The binder covers a surface made mostly of loops, with the edge of a helix, on a heavy-metal-associated domain-containing protein from an unclassified Croceitalea. All structures and binding effects here are computed predictions, not experimental findings.

Target sequence: MRFKKNILPFIALLATISSFGQKQQTNLTTIEITISGMACQEGCADVINENIKNLTGVQNSEVSFEIGKAIVSYDSLIIPIDSIKQKIIATKVKNYNYVIEAIQTKQ

Starting binder, a nanobody: QVQLVETGGGLVQAGGSLRLSCAASGSTSSIYATGWFRQAPGKEREFVATITRDGDVIYYADSVKGRFTISRDNGKNMVYLQMHSLKPEDTAIYYCAARVRTGSGGYAREGYWGQGTQVTVSS

The two are predicted to dock like this:
Amino acid sequence: MRFKKNILPFIALLATISSFGQKQQTNLTTIEITISGMACQEGCADVINENIKNLTGVQNSEVSFEIGKAIVSYDSLIIPIDSIKQKIIATKVKNYNYVIEAIQTKQ
Amino acid sequence: QVQLVETGGGLVQAGGSLRLSCAASGSTSSIYATGWFRQAPGKEREFVATITRDGDVIYYADSVKGRFTISRDNGKNMVYLQMHSLKPEDTAIYYCAARVRTGSGGYAREGYWGQGTQVTVSS
Repeated sequence: MRFKKNILPFIALLATISSFGQKQQTNLTTIEITISGMACQEGCADVINENIKNLTGVQNSEVSFEIGKAIVSYDSLIIPIDSIKQKIIATKVKNYNYVIEAIQTKQ
Repeated sequence: QVQLVETGGGLVQAGGSLRLSCAASGSTSSIYATGWFRQAPGKEREFVATITRDGDVIYYADSVKGRFTISRDNGKNMVYLQMHSLKPEDTAIYYCAARVRTGSGGYAREGYWGQGTQVTVSS
């Protein structure tokens, strides 16, 4: 014996669908860069940080000598990671040589 | 809203040249950077080049430096990618993308993408 029951009432489209799918997405990428060759906060880390902060497409950066790392948030639609890396390596402070040991993408 | 349309893709032999064009329409005064990205089959989309609206800042991926040139014509709302010395590994769908500011009284950033144009470089 087969029978069908309309269990669902006719709910007309009274619920406005959330067509607000155009929600703004900001695609910032945050990376952690391990840097060797810094000798102090003021003479190395702060100089590197100023150079990174001035790059178009970089939103935030913090460079710590004590930790030996930079944390950089940037807009990957504007600036590629290669340009950030090049800026660190090319920073000139006396005879220090800055080397990028590792890069990790954070969330 | 911004619409982006790419043209100029095609088939070319290795060592050849192509020029891609990106035409922007809509609220184009809100654009502050336009760039090119590419995606080969089975690979993630990768950065190629960007240019700011004023043309004062240009970035290239290392893999294309010296071979590709990005430029713009703001009077025509056009951004170009001139490609020289093409290699088989340049084969991809090329997308134009723009970063715009939106929102009344507030500050928001949006990314807009074109439909893409195929570039095929044969050996």

Both chains are numbered sequentially, without an antibody scheme. The covered surface includes the target's Gln24, Thr56, the loop from Asp75 to Pro80, and helical Asp82 and Ser83. Each trial modifies the reference, the best design so far. Substitutions always belong to the binder.

Trial 1. Is the variant with Y59G in CDR2 and A108Q in CDR3 predicted to bind better or worse than the reference?

Result: Far worse. Tyr59 hydrogen-bonds to the backbone of target Thr56 and lies against Thr56, Ile78, Ile79, Pro80 and Ser83, whereas Ala108 only grazes target Gln24. The variant has no reliable pose. Losing the ring is the likelier cause, though neither substitution is isolated.

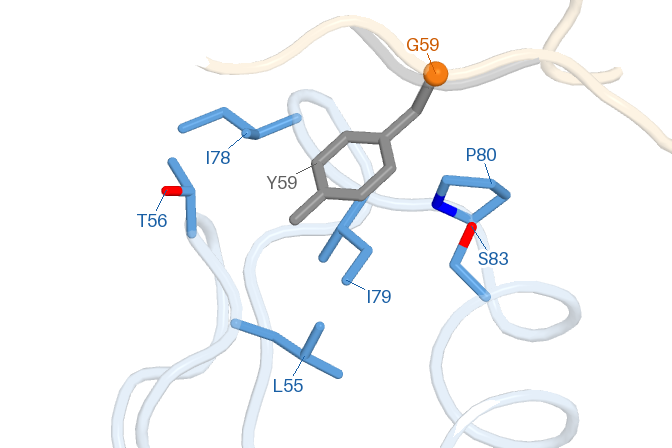
Y59G (old side chain gray, new orange) on the reference pose, with target Thr56 and Ile78 to Pro80 in blue. In every panel, a dashed line is a polar contact in that particular model; the description keeps to bonds found in a majority of the models.

Trial 2. Does the Y112Q variant, changed in CDR3, lose predicted affinity?

Result: No, it gains affinity and becomes the reference. Neither tyrosine nor the smaller, polar glutamine touches the target consistently, so contacts do not explain the gain.

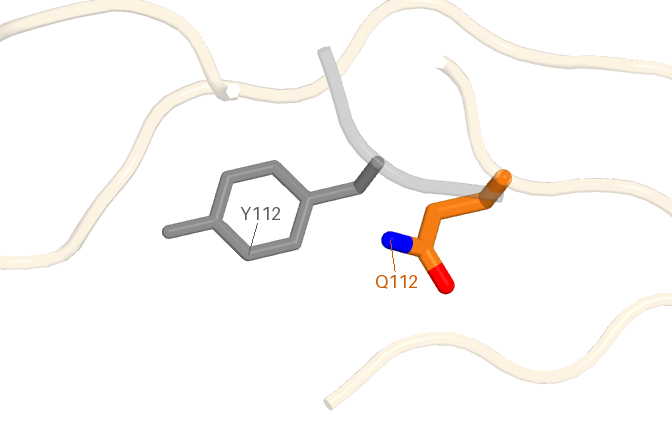
Y112Q, with no target residue close enough to draw.

Trial 3. Where does G111D in CDR3 belong: predicted stronger binder, weaker binder or no change?

Result: Much weaker binder. Gly111 brushes target Leu77, and with aspartate the model cannot place the binder confidently. A charged side chain may be unwelcome beside that hydrophobic leucine.

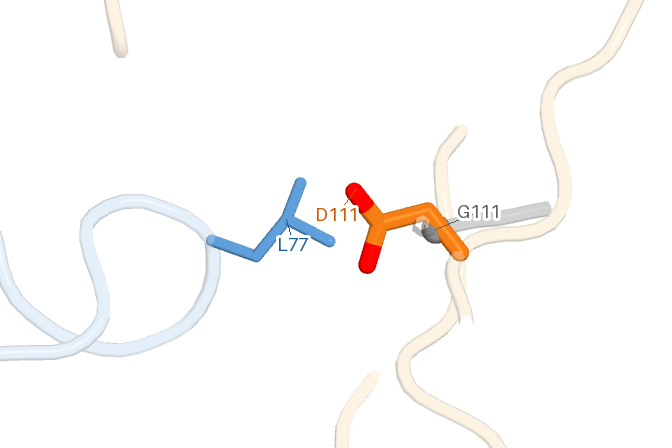
G111D on the reference pose, with target Leu77.

Trial 4. Is complex formation predicted to be favoured or disfavoured by Y59P with Y107Q in CDR3?

Result: Strongly disfavoured. Proline cannot supply the hydrogen bond or broad aromatic face of Tyr59, and glutamine replaces a ring resting on target Thr26. No dependable pose emerges, and either loss could contribute.

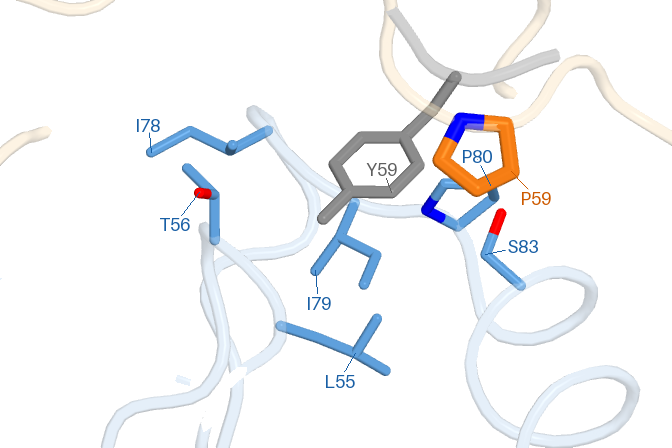
Y59P on the reference pose, with target Thr56 and Ile78 to Pro80.

Trial 5. What effect does R99V in CDR3 have on computed affinity?

Result: Affinity decreases. Arg99 forms a salt bridge with target Asp75 and leans on Thr26 and Leu77. Valine meets Leu77 and Ile78 in a shifted pose, but this hydrophobic contact apparently cannot make up for the lost charge pair.

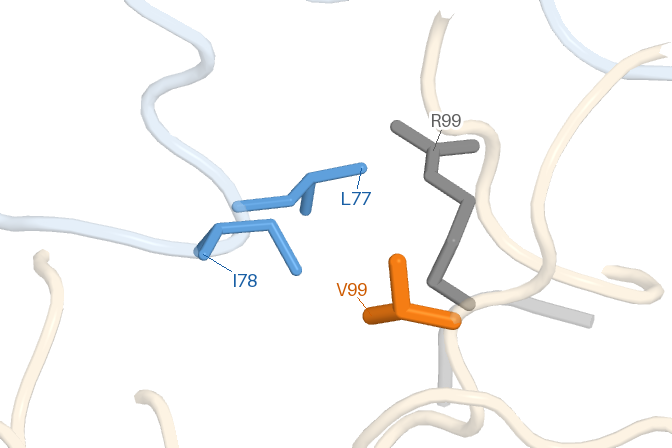
R99V in the new pose, with target Leu77 and Ile78.

Trial 6. Should A33V in CDR1 with T102L in CDR3 bind better or worse than the reference, according to the model?

Result: Better, and both are carried forward. Ala33 scarcely reaches target Ile78, while valine's extra methyl groups settle against it. Position 102 has no stable target contact before or after. Improved packing is a plausible explanation, although the two substitutions are not separated.

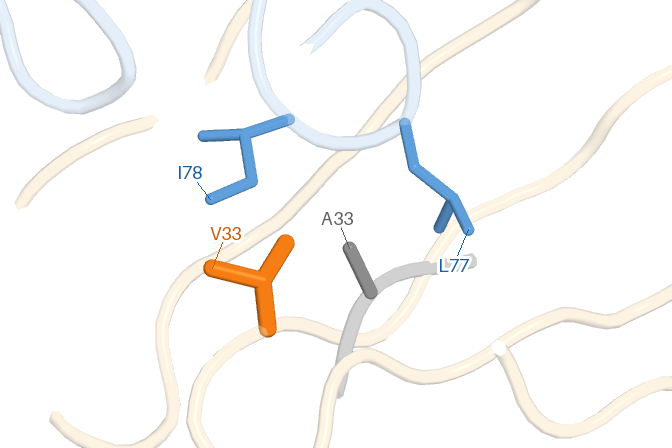
A33V, with target Leu77 and Ile78.

Trial 7. Does the variant with V33T and A108P lose predicted affinity?

Result: Yes, a great deal is lost. Thr33 trades valine's packing on target Ile78 for a hydrogen bond to the Leu77 backbone. The pose moves, and the binder's framework Phe47 also loses Ile78. Position 108 makes no lasting contact as either residue, but proline could act by restricting the loop.

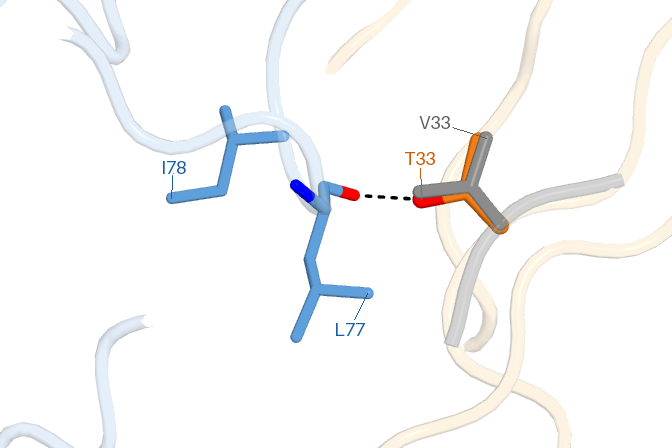
V33T in the new pose, with target Leu77 and Ile78.

Trial 8. Which bin does the model give A108P alone: stronger binder, weaker binder or no change?

Result: Weaker binder. Position 108 still stays off the target, and the binder's Arg99 even gains contact with target Ile78. Contacts do not account for the decline; proline's constrained backbone may suit CDR3 poorly. The drop is smaller than in trial 7, suggesting that V33T adds a cost there.

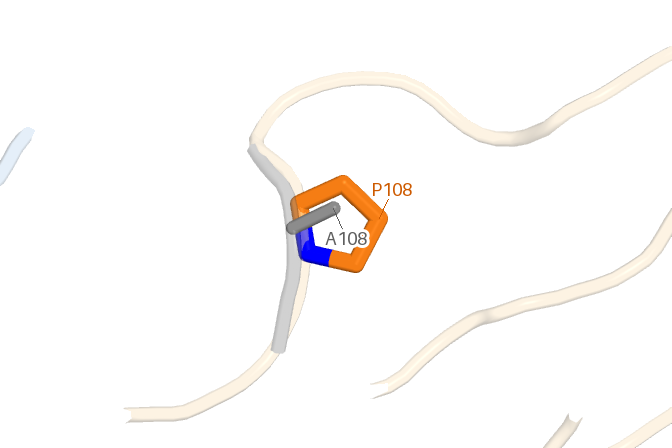
A108P in the new pose, with no target residue near enough to show.

Trial 9. Do Y107L and R109K, both in CDR3, favour or disfavour the modelled complex?

Result: They favour it, and the pair joins the reference. Tyr107, by now resting on target Ile78, becomes a leucine that lightly touches Thr26 and Ile78. Arg109 only skims target Gln24, Gln25 and Thr26, whereas lysine lies against Gln25 and makes a backbone hydrogen bond with Asn27. The charge is unchanged, so a closer fit to this polar loop may be what helps.

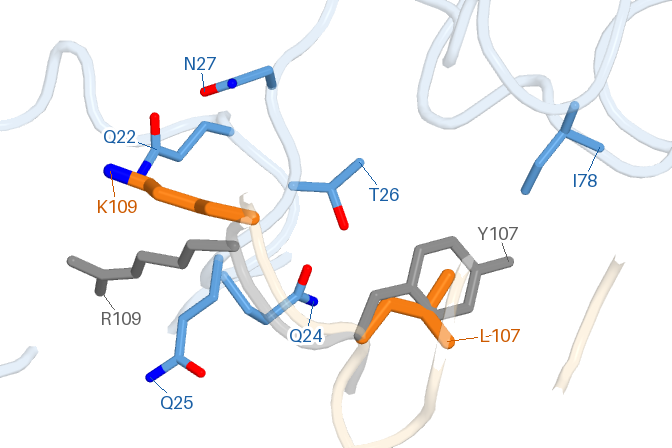
R109K and Y107L in the new pose, with target Gln24 to Asn27 and Ile78.

Trial 10. How does A108P affect predicted affinity in this updated reference?

Result: Affinity decreases sharply. Again neither alanine nor proline holds a target contact. One possibility is that proline distorts the backbone between the binder's Leu107 and Lys109.

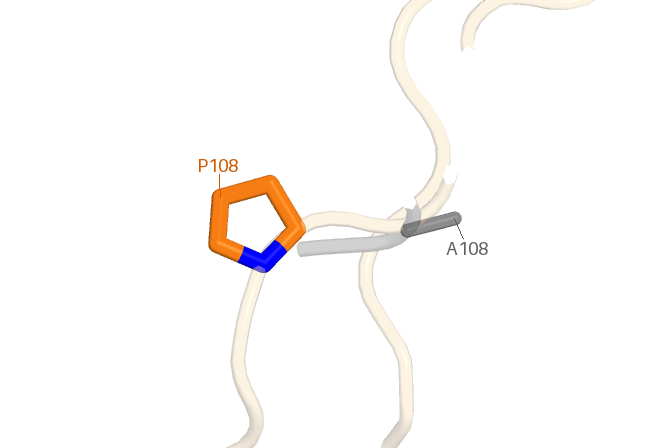
A108P in the new pose, with no target residue in range.

Trial 11. Would V33T with R99V be expected to bind better or worse than the reference?

Result: Far worse. Val33's contact with target Ile78 and Arg99's contacts with Asp75 and Leu77 give way to an uncertain pose. The missing salt bridge probably matters, as in trial 5, and the more polar threonine may compound the loss.

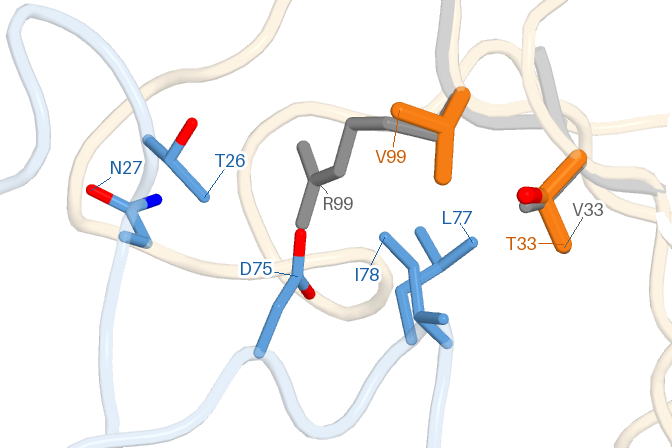
R99V and V33T on the reference pose, with target Asp75, Leu77 and Ile78.

Trial 12. Does the variant with L107Y and G111A lose computed affinity?

Result: Yes, affinity is lost. The restored tyrosine grazes target Gln24 and Gln25 instead of leucine's Thr26 and Ile78, while alanine keeps glycine's faint contact with Leu77. The larger ring may fit this version of the loop less well, but such light contacts offer little evidence.

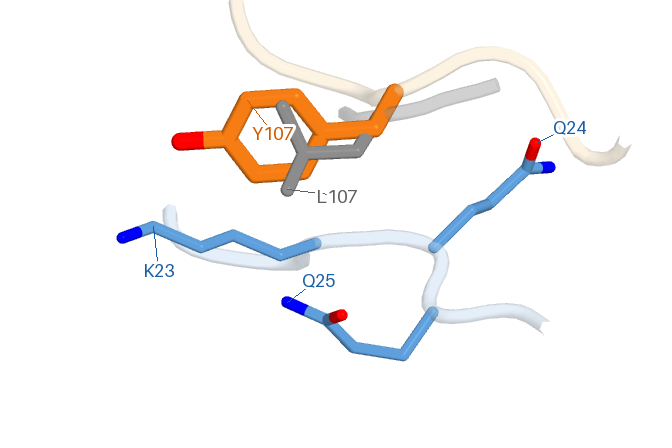
L107Y in the new pose, with target Lys23, Gln24 and Gln25.

Trial 13. Is A108P with G111A a predicted stronger binder, a weaker binder or no change?

Result: Weaker binder. In an altered pose, Pro108 newly brushes target Ile78, Ala111 skims Gln22 and Lys23 as well as Leu77, and the binder's Arg99 gains Ile78. The loss is milder than with proline alone in trial 10, so alanine may partly offset it.

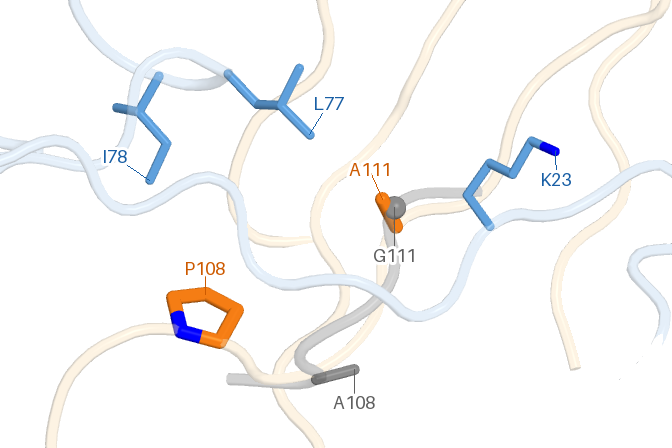
G111A and A108P in the new pose, with target Lys23, Leu77 and Ile78.

Trial 14. Is the predicted complex favoured or disfavoured by Y59F with R99G?

Result: Heavily disfavoured. Phenylalanine keeps the ring but lacks the hydroxyl that bonds to target Thr56, and glycine removes the side chain that pairs with Asp75 and covers Leu77. No trustworthy pose remains. Since replacing Arg99 is costly by itself, the value of the hydroxyl stays unresolved.

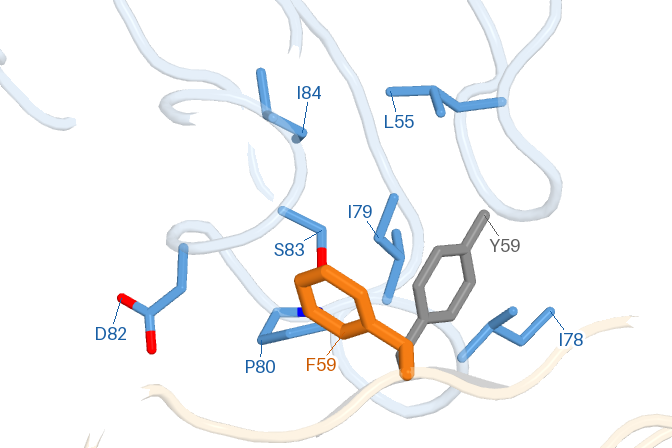
Y59F on the reference pose, with target Ile78 to Pro80 and Ser83.

Trial 15. What do V33T and G111A together do to modelled affinity?

Result: There is no discernible effect, and the reference stands. Threonine, branched like valine, retains the packing on target Ile78 this time. Ala111 touches Leu77 as lightly as glycine does, and the binder's Arg99 picks up Ile78. Shape may therefore count for more than polarity at position 33, provided that packing survives. This tolerance of alanine also points toward L107Y as the cost in trial 12.

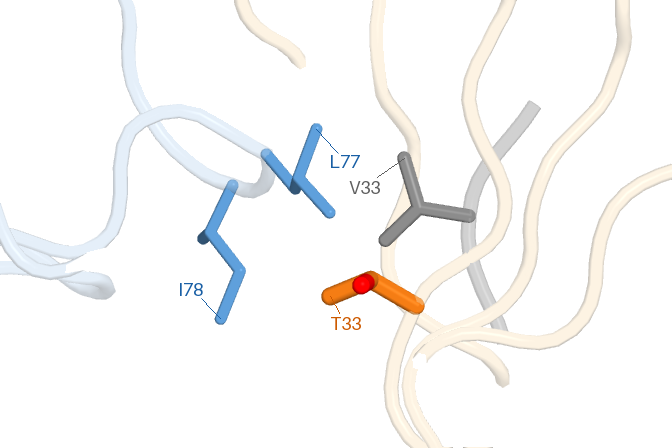
V33T, with target Leu77 and Ile78.

Trial 16. Is L107Y with A108P expected to bind better or worse than the reference?

Result: Far worse. Position 107 exchanges slight contacts with target Thr26 and Ile78 for one with Gln24, and Pro108 newly grazes Gln24 and Thr26. Proline alone brings a large loss in this reference, so the tyrosine need not be responsible.

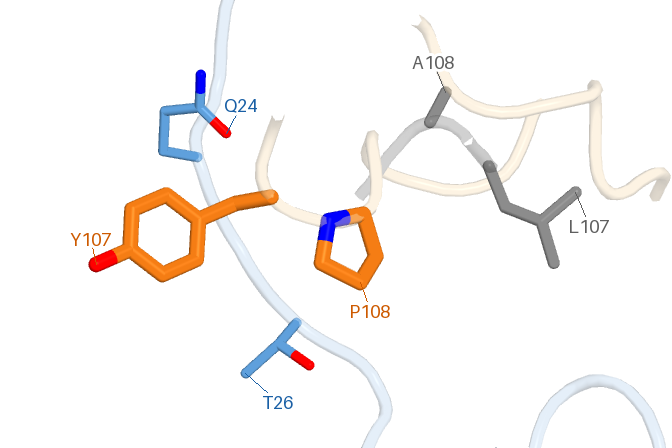
L107Y and A108P in the new pose, with target Gln24 and Thr26.

Trial 17. Does the variant with Y59D and A98G in CDR3 lose predicted affinity?

Result: Yes, the loss is large. Aspartate puts a short, charged side chain where Tyr59 spans target Thr56, Ile78, Ile79, Pro80 and Ser83, and glycine removes a methyl group just touching Leu77. The model finds no convincing pose. Charge on this largely hydrophobic patch is the more likely problem, though added flexibility could contribute.

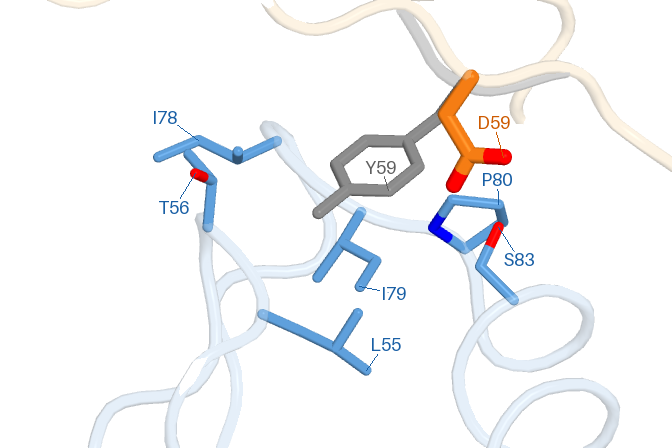
Y59D on the reference pose, with target Thr56 and Ile78 to Pro80.

The best design comes from trial 9 and carries A33V, T102L, Y107L, R109K and Y112Q. It has a confidently modelled interface and is predicted to bind far better than the start.

Final sequence: QVQLVETGGGLVQAGGSLRLSCAASGSTSSIYVTGWFRQAPGKEREFVATITRDGDVIYYADSVKGRFTISRDNGKNMVYLQMHSLKPEDTAIYYCAARVRLGSGGLAKEGQWGQGTQVTVSS

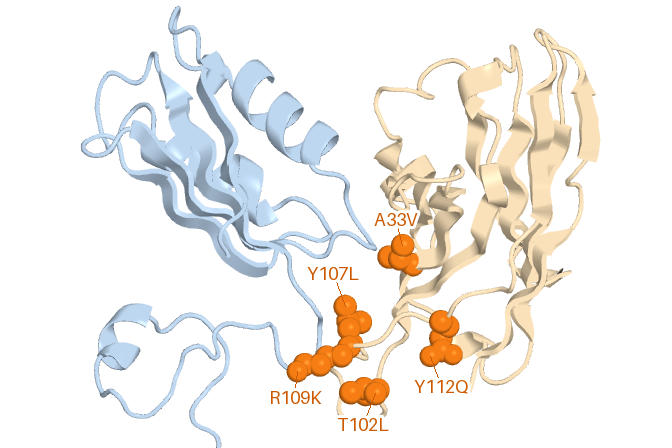
The final complex, target pale blue and binder pale orange, with side chains that differ from the start as orange spheres.

The predictions favour a binder that surrounds the target's hydrophobic Leu77 to Pro80 stretch. The binder's Phe37 and Trp113 cover Leu77, while Tyr32, Phe47 and Thr50 meet Ile78, with Thr50 also bonding to its backbone. Position 33 adds to this packing with a small branched side chain, valine or sometimes threonine.

Around that core, the model prefers arginine at binder position 99 to pair with target Asp75, and tyrosine at 59 to span the patch and bond to Thr56. Every variant lacking that tyrosine fares badly, though each carries a second substitution. Leu107 and Lys109 together suit the target's polar loop around Gln25, while Gln112 helps without steady contact.

The predictions argue against proline at binder position 108, aspartate at 111, where glycine is the safer choice, and giving up the salt bridge for extra hydrophobic contact.